# Minibinder changes against a Chloroflexota thioredoxin domain-containing protein

The target is a thioredoxin domain-containing protein from Chloroflexota.

Target sequence: MIPDFTLPLFSGYEYAGQSEVKLSELRGKVVVLNFWASWCKPCEQEAAELQQAWEFYEPTGQVIFLGVDYVDTEPEARIYLQKFHITFANGPDMGTRISQLFRIQGVPETYFIDKTGVLRYVQVGPFTSVGQIQAQIDALLSE

Starting minibinder: QNEKYYFPFRYDSKIFQILLDLFFAAFEIYEKYKEKYKKDPGNEDLLRVVEFFLEQLRLIKEAIREVLEEEARQ

Backbone model:
Amino acid sequence: MIPDFTLPLFSGYEYAGQSEVKLSELRGKVVVLNFWASWCKPCEQEAAELQQAWEFYEPTGQVIFLGVDYVDTEPEARIYLQKFHITFANGPDMGTRISQLFRIQGVPETYFIDKTGVLRYVQVGPFTSVGQIQAQIDALLSE
Amino acid sequence: QNEKYYFPFRYDSKIFQILLDLFFAAFEIYEKYKEKYKKDPGNEDLLRVVEFFLEQLRLIKEAIREVLEEEARQ
């Protein structure tokens, strides 16, 4: 069973005009949940790929990407997000509560949650291509 | 040149756990005073507290990064 949470969102990185997002309210969409930090060099390797995938799926209305910023400061998180031109929703993991709920073992990690809220796939470490991200999303969308 | 593919967390490391606890404690104080400053903008005393704890957070996260990088350099 996947745990529910509420993620506060950085100003400029809102979801549907909201300054926070609750995972359980995203039923009906595939959720791509990415744990990262501005100080995480491996996270940089996949950042552009995540954004490119987001741009591909955003117009479909069927997928949402959420970035969860681990043990970081907002100014440095913003520098990272601006550097890679990220436009999907992002916010800080307050008290590392979300990271603890998901029991992440490091960064980056990406969790693929289907339209019914079931965790279907976990990527440990960075994606090396947009195609890897798309393959996971497409599999969930075809169900 | 020697970028890592992944930063594993060492939850069994005493240093890593101490740094996480320090970060969390400082973060709570920082957030509290940031909210106070939003309600009273221009209060230089509140701003100085916010800036002090923001700097502590930066130092602690840099220490965390160094610990994780050192452990990954096996």

All structures and binding effects described here are computed predictions, not laboratory measurements.

## Round 1: F7Y/Y11K

In the binder's N-terminal loop, Phe7 lies against target Trp39, Cys40 and Pro42, while Tyr11 hydrogen-bonds to the backbone of target Ile104. The binder with F7Y/Y11K should bind much more avidly than the starting design, and it becomes the running best.

Tyr7 keeps the old contacts, including a backbone hydrogen bond with target Val107, and now packs against that valine too. Lys11 only grazes target Gln105. Elsewhere, binder Leu57 reaches target Thr73, binder Lys61 hydrogen-bonds to that threonine, and binder Ile64 meets target Trp39. Either change could be responsible for the gain.

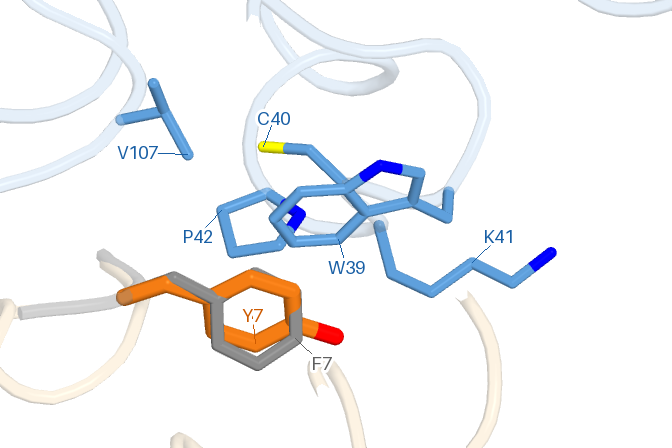
F7Y, with the old side chain in gray, the new one in orange, and target Trp39, Cys40, Lys41, Pro42 and Val107 in blue. The close-ups each come from a single predicted structure, whose polar contacts are dashed; only those that persist from model to model count as bonds in the text.

## Round 2: F24N

Phe24, on binder helix 1, covers target Val71, Gly95 and Thr96. Next to the running best, the F24N variant is predicted to bind worse. Asn24 still touches Gly95 and hydrogen-bonds to Thr96, but both it and binder Leu20 are out of contact with Val71. The polar bond probably cannot repay the lost hydrophobic packing.

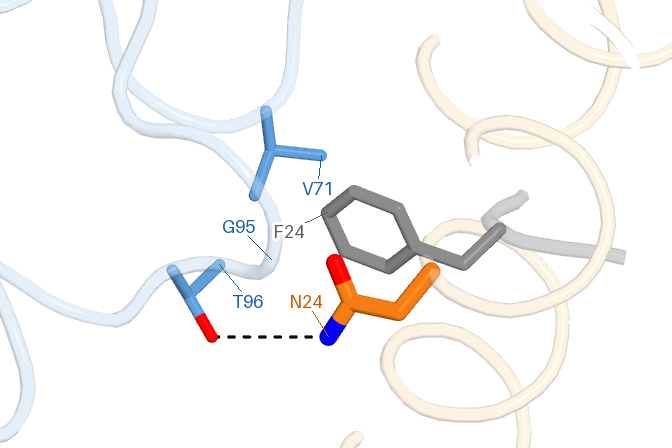
F24N beside target Val71, Gly95 and Thr96.

## Round 3: R65K

Arg65, on binder helix 2, rests against target Trp39. Applied to the running best, R65K is expected to disfavor binding strongly. Lys65 retains the charge and the contact, though binder Lys61 loses its hydrogen bond to target Thr73. Arginine's flat guanidinium group may suit the indole ring better than a compact amine does.

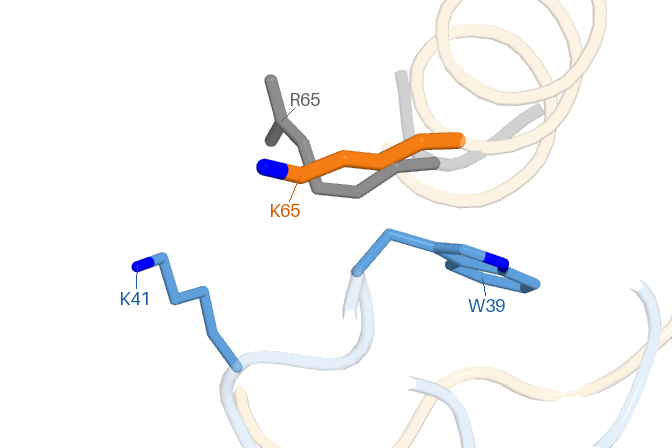
R65K with target Trp39 and Lys41.

## Round 4: Y7H/F9P

Binder Tyr7 touches target Trp39, Cys40, Pro42 and Val107. Its loop neighbor Phe9 contacts target Tyr70 and Ile104 through Val107, pairing backbone to backbone with Gln105. In predicted binding, the Y7H/F9P variant is severely impaired.

The model cannot place this binder reliably. Proline lacks an amide hydrogen and restricts the backbone, so it may break the pairing, but the smaller, more polar His7 could also contribute.

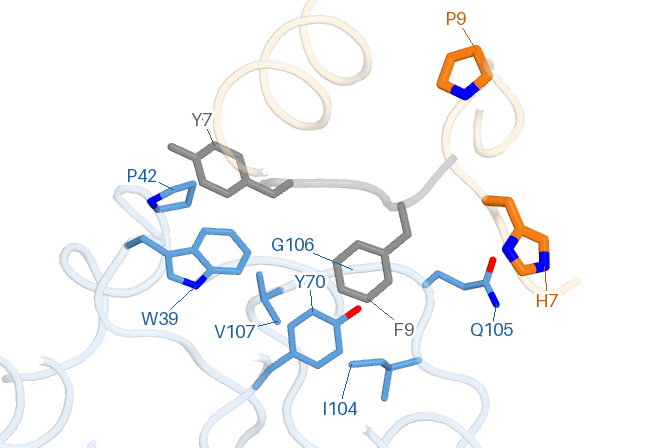
Y7H/F9P laid onto the earlier pose, with target Trp39, Pro42, Tyr70 and Ile104 through Val107.

## Round 5: F9L

This change replaces the ring of binder Phe9, beside target Tyr70 and Ile104 through Val107, with a branched aliphatic group. By the model's reckoning, the F9L variant is about as good a binder as the running best, which keeps Phe9.

Leu9 gives up Val107 but holds the other contacts and the backbone bond to target Gln105. Binder Tyr5 now meets target Pro126, and binder Lys11 bonds to the backbone of target Ile104. An aromatic ring appears optional at position 9.

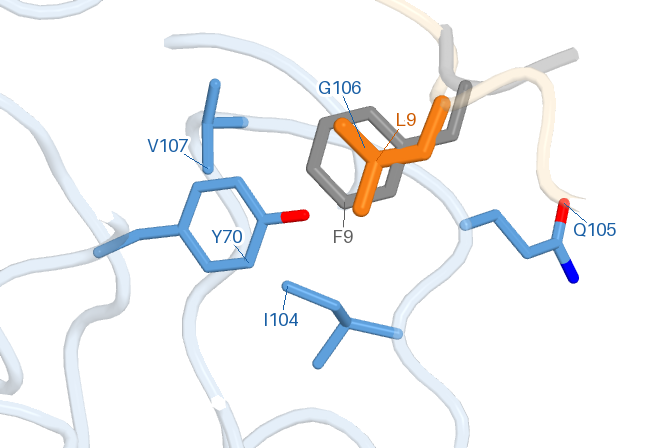
F9L among target Tyr70, Ile104, Gln105, Gly106 and Val107.

## Round 6: N2P

Asn2, near the tip of the binder's loop, has no lasting contact with the target. The binder with N2P should bind about as avidly as the running best, and the change is not kept. Pro2 finds no steady partner either, which may be why its rigidity is tolerated.

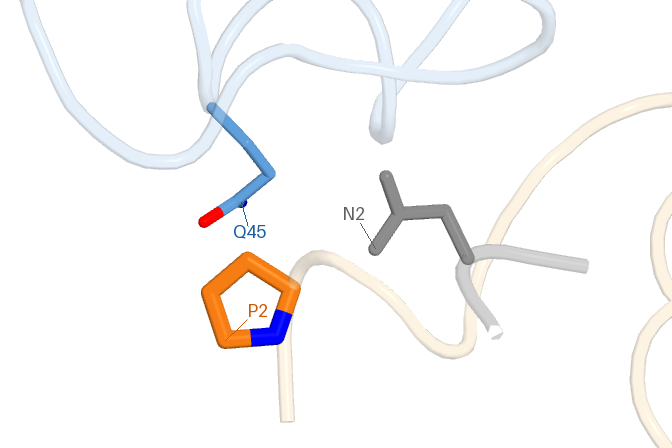
N2P near target Gln45, with the old binder laid onto the new pose.

## Round 7: F24A

Alanine removes the ring that binder Phe24 sets against target Val71, Gly95 and Thr96. Next to the running best, the F24A variant is predicted to bind far worse.

Ala24 no longer engages the target. Binder Glu31 picks up target Met94, but binder Leu20 leaves Val71, binder Leu57 leaves target Thr73, and binder Lys61 loses its salt bridge to target Asp72. Together with F24N, this suggests that the ring helps seat the surrounding interface.

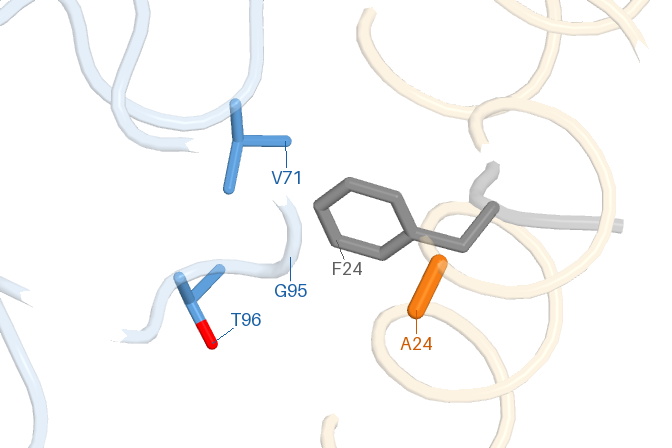
F24A facing target Val71, Gly95 and Thr96.

## Round 8: L68Q

Leu68, late in binder helix 2, leans on target Trp39. Applied to the running best, L68Q heavily disfavors binding in the model. No dependable bound arrangement emerges, so contacts cannot explain the result. A polar amide is plausibly a poor substitute for leucine as a cover for the indole.

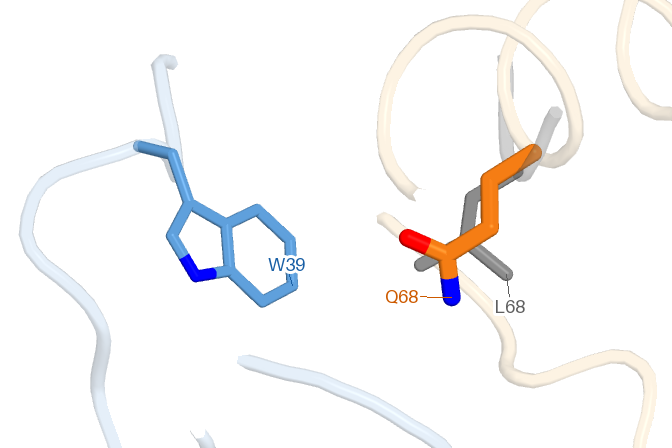
L68Q next to target Trp39.

## Round 9: L57N

Leu57, on binder helix 2, contacts target Thr73. Binding-wise, the L57N variant is predicted to be impaired.

Asn57 still touches Thr73, but binder Lys61 loses its bonds to target Asp72 and Thr73, and binder Ile64 leaves target Trp39. On helix 1, Leu20 gains target Thr96, and Phe24 gains target Asp93 and Met94. The polar side chain may shift the binder at the expense of helix 2.

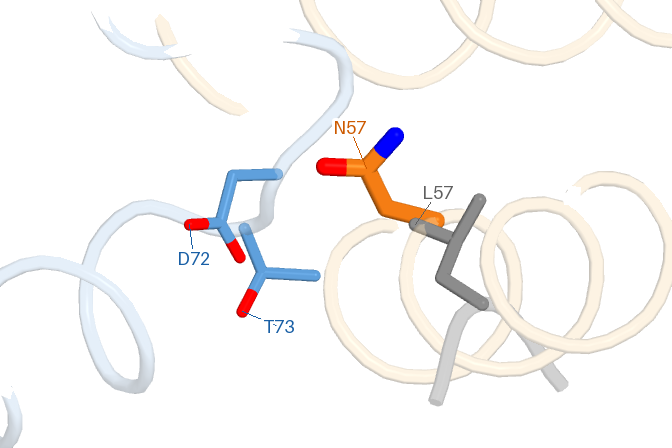
L57N with target Asp72 and Thr73.

## Round 10: F16L/K61I

Phe16, on binder helix 1, just brushes target Tyr70. Lys61, on helix 2, lies along target Trp39, forms salt bridges with target Asp72 and Glu76, and hydrogen-bonds to target Thr73. By the model's reckoning, the F16L/K61I variant is a much weaker binder than the running best.

Its position on the target is uncertain. Isoleucine cannot make lysine's polar bonds to this acidic patch, a likely cause, although the effect of F16L is not separated out.

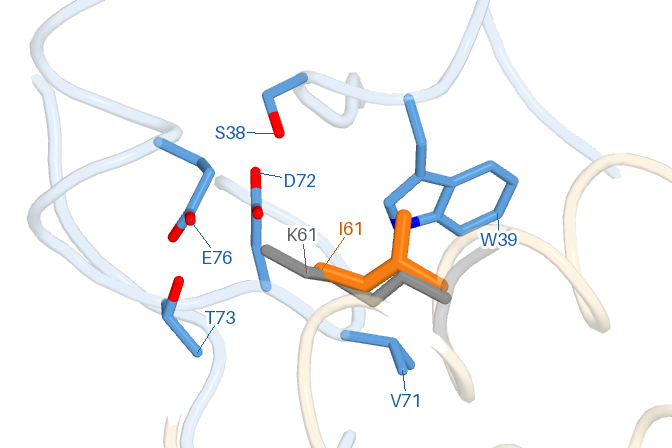
K61I laid onto the earlier pose, with target Trp39, Asp72, Thr73 and Glu76.

## Round 11: I18L/F23W

On binder helix 1, Ile18 makes no regular target contact, while Phe23 sits against target Val71 and Asp72. The binder with I18L/F23W should bind far less avidly than the running best.

Leu18 remains unengaged, and Trp23 touches target Thr73 as well as Val71 and Asp72. However, binder Leu54 leaves target Pro75, and binder Lys61 loses its packing against Asp72 and its hydrogen bond to Thr73. The larger ring may crowd helix 2, though Leu18 could matter indirectly.

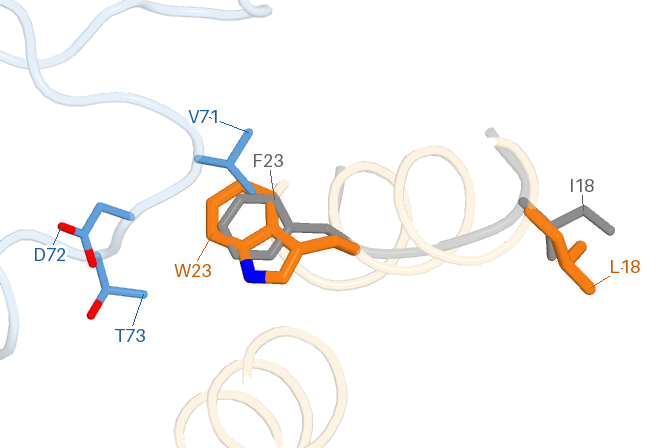
I18L/F23W with target Val71, Asp72 and Thr73.

## Round 12: F16Y/L20Q

Binder Phe16 skims target Tyr70, and Leu20, a turn further along helix 1, touches target Val71. Next to the running best, the F16Y/L20Q variant is expected to bind much worse. The model settles on no trustworthy placement. Glutamine may be too polar for the valine, but the added hydroxyl of Tyr16 cannot be ruled out.

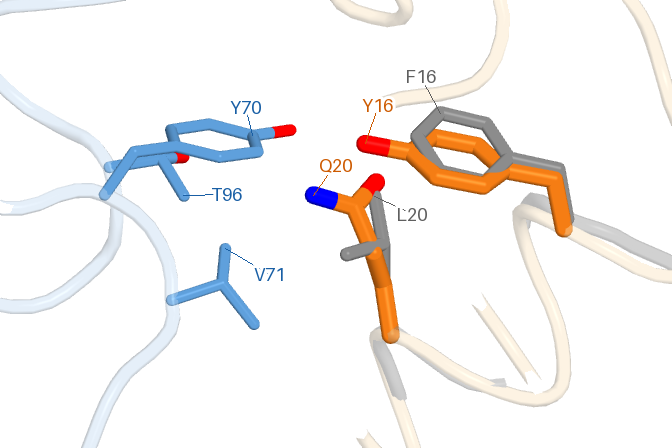
F16Y/L20Q laid onto the earlier pose, with target Tyr70, Val71 and Thr96.

## Round 13: R65Y

An aromatic ring replaces binder Arg65 beside target Trp39. Applied to the running best, R65Y is predicted to disfavor binding sharply.

Tyr65 still meets Trp39, but binder Ile64 no longer does. Binder Tyr7 stops packing against target Val107, and binder Lys61 loses its bond to target Thr73, while binder Lys11 gains one to the backbone of target Ile104. As with lysine, merely touching Trp39 seems insufficient, and arginine's combination of shape and charge may be what counts.

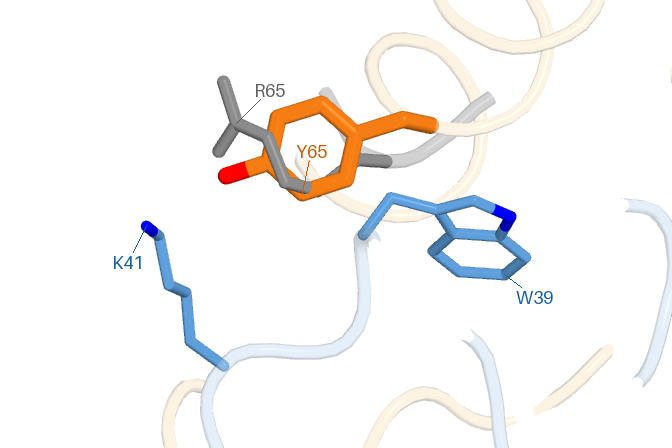
R65Y beside target Trp39 and Lys41.

## Round 14: K4I

Lys4, in the binder's loop, has no stable partner on the target. In predicted binding, the K4I variant is improved, and it becomes the running best, carrying F7Y/Y11K with it.

Ile4 makes only glancing contact with target Pro42 and Gln45, too little to explain the gain. Its branched side chain might steady the loop, or removing the charge might help.

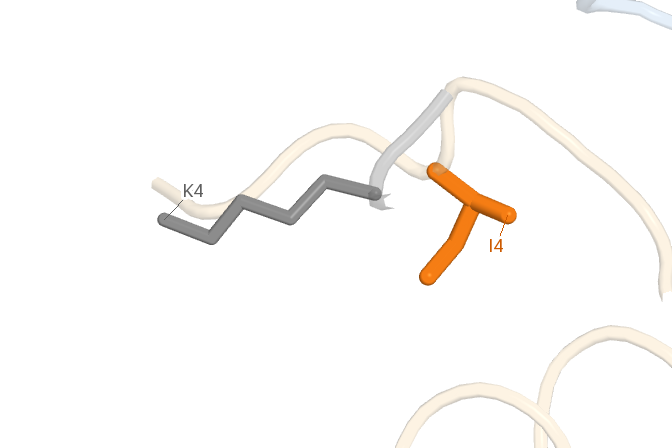
K4I, with the old binder laid onto the new pose and no target residue close enough to draw.

## Round 15: K38E/R65K

Lys38, on binder helix 1, has no persistent target contact, while binder Arg65 adjoins target Trp39. By the model's reckoning, the K38E/R65K variant is a weaker binder than the running best.

Glu38 stays unengaged and Lys65 still touches Trp39, so the contacts offer no explanation. Round 3 makes R65K the likelier cause, but K38E is untested alone.

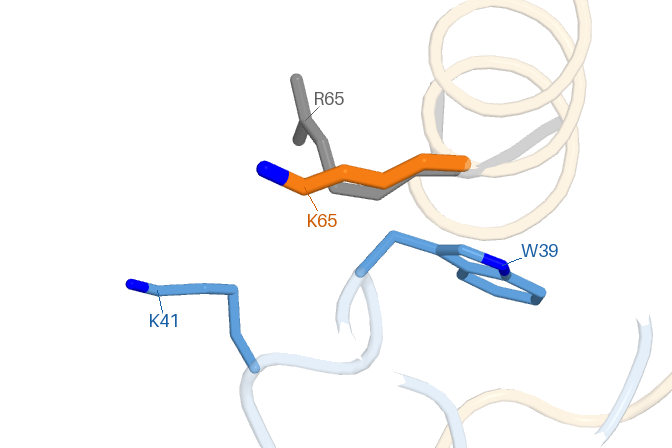
R65K near target Trp39 and Lys41.

## Round 16: L20W

Leu20, on binder helix 1, rests on target Val71. The binder with L20W should bind much less avidly than the running best. The variant has no reliable modelled position. Tryptophan is hydrophobic but far bulkier than leucine, and it may not fit the available space.

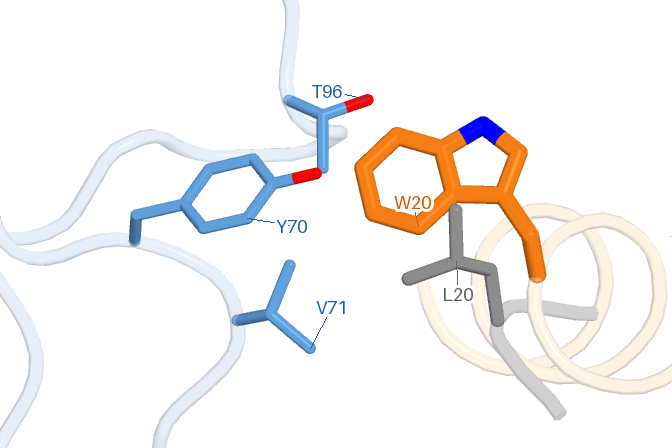
L20W with target Tyr70, Val71 and Thr96.

## Round 17: F23M

In the running best, binder Phe23 spans target Val71, Asp72 and Thr73. Next to that design, the F23M variant is predicted to bind far worse. Met23 reaches only Val71, suggesting that a slender, flexible chain cannot cover this target loop as a flat ring does.

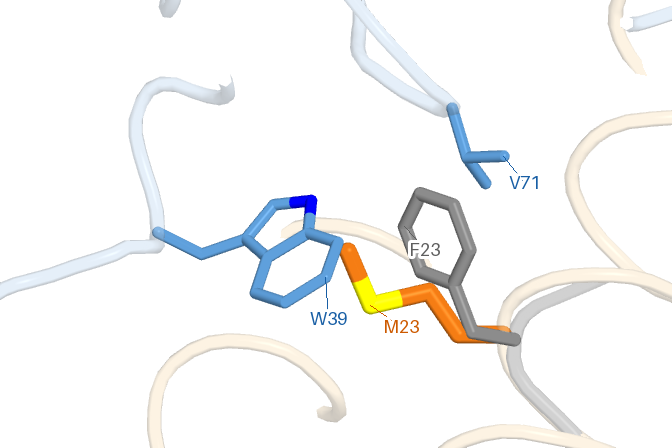
F23M with target Trp39 and Val71, the old binder laid onto the new pose.

## Final design: K4I/F7Y/Y11K

The overall best design combines the changes from rounds 1 and 14. It is predicted to bind far better than the start, with a confidently modelled interface.

Final sequence: QNEIYYYPFRKDSKIFQILLDLFFAAFEIYEKYKEKYKKDPGNEDLLRVVEFFLEQLRLIKEAIREVLEEEARQ

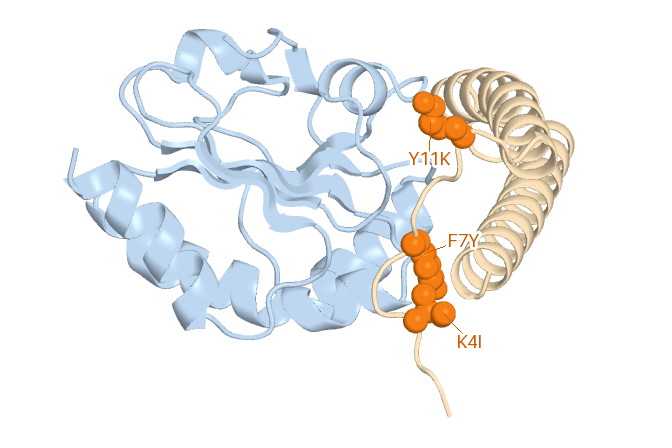
The whole final complex, with the target in pale blue, the binder in pale orange and the side chains that differ from the start as orange spheres.

## What this target wants from a binder

The predictions favor a binder loop whose positions 7 and 9 pair with the backbone of target Val107 and Gln105. Tyr7 with Lys11 is the preferred combination, position 9 accepts phenylalanine or leucine, and isoleucine beats lysine at 4. Binder Tyr6 packs broadly and hydrogen-bonds to target Gln105, Gly106 and Glu109, though no round tests it.

On binder helix 1, they favor closely fitted hydrophobic side chains around target Val71: leucine at 20 and phenylalanine at 23 and 24. On helix 2, they favor Leu57 against target Thr73, a positive Lys61 between target Asp72 and Glu76, and Ile64, Arg65 and Leu68 around target Trp39.

The predictions argue against polar replacements at binder positions 24, 57 and 68, alanine at 24, methionine at 23, tryptophan at 20, and lysine or tyrosine at 65. Proline at 9, glutamine at 20, tryptophan at 23 and isoleucine at 61 are also suspect, although each appears only alongside another change.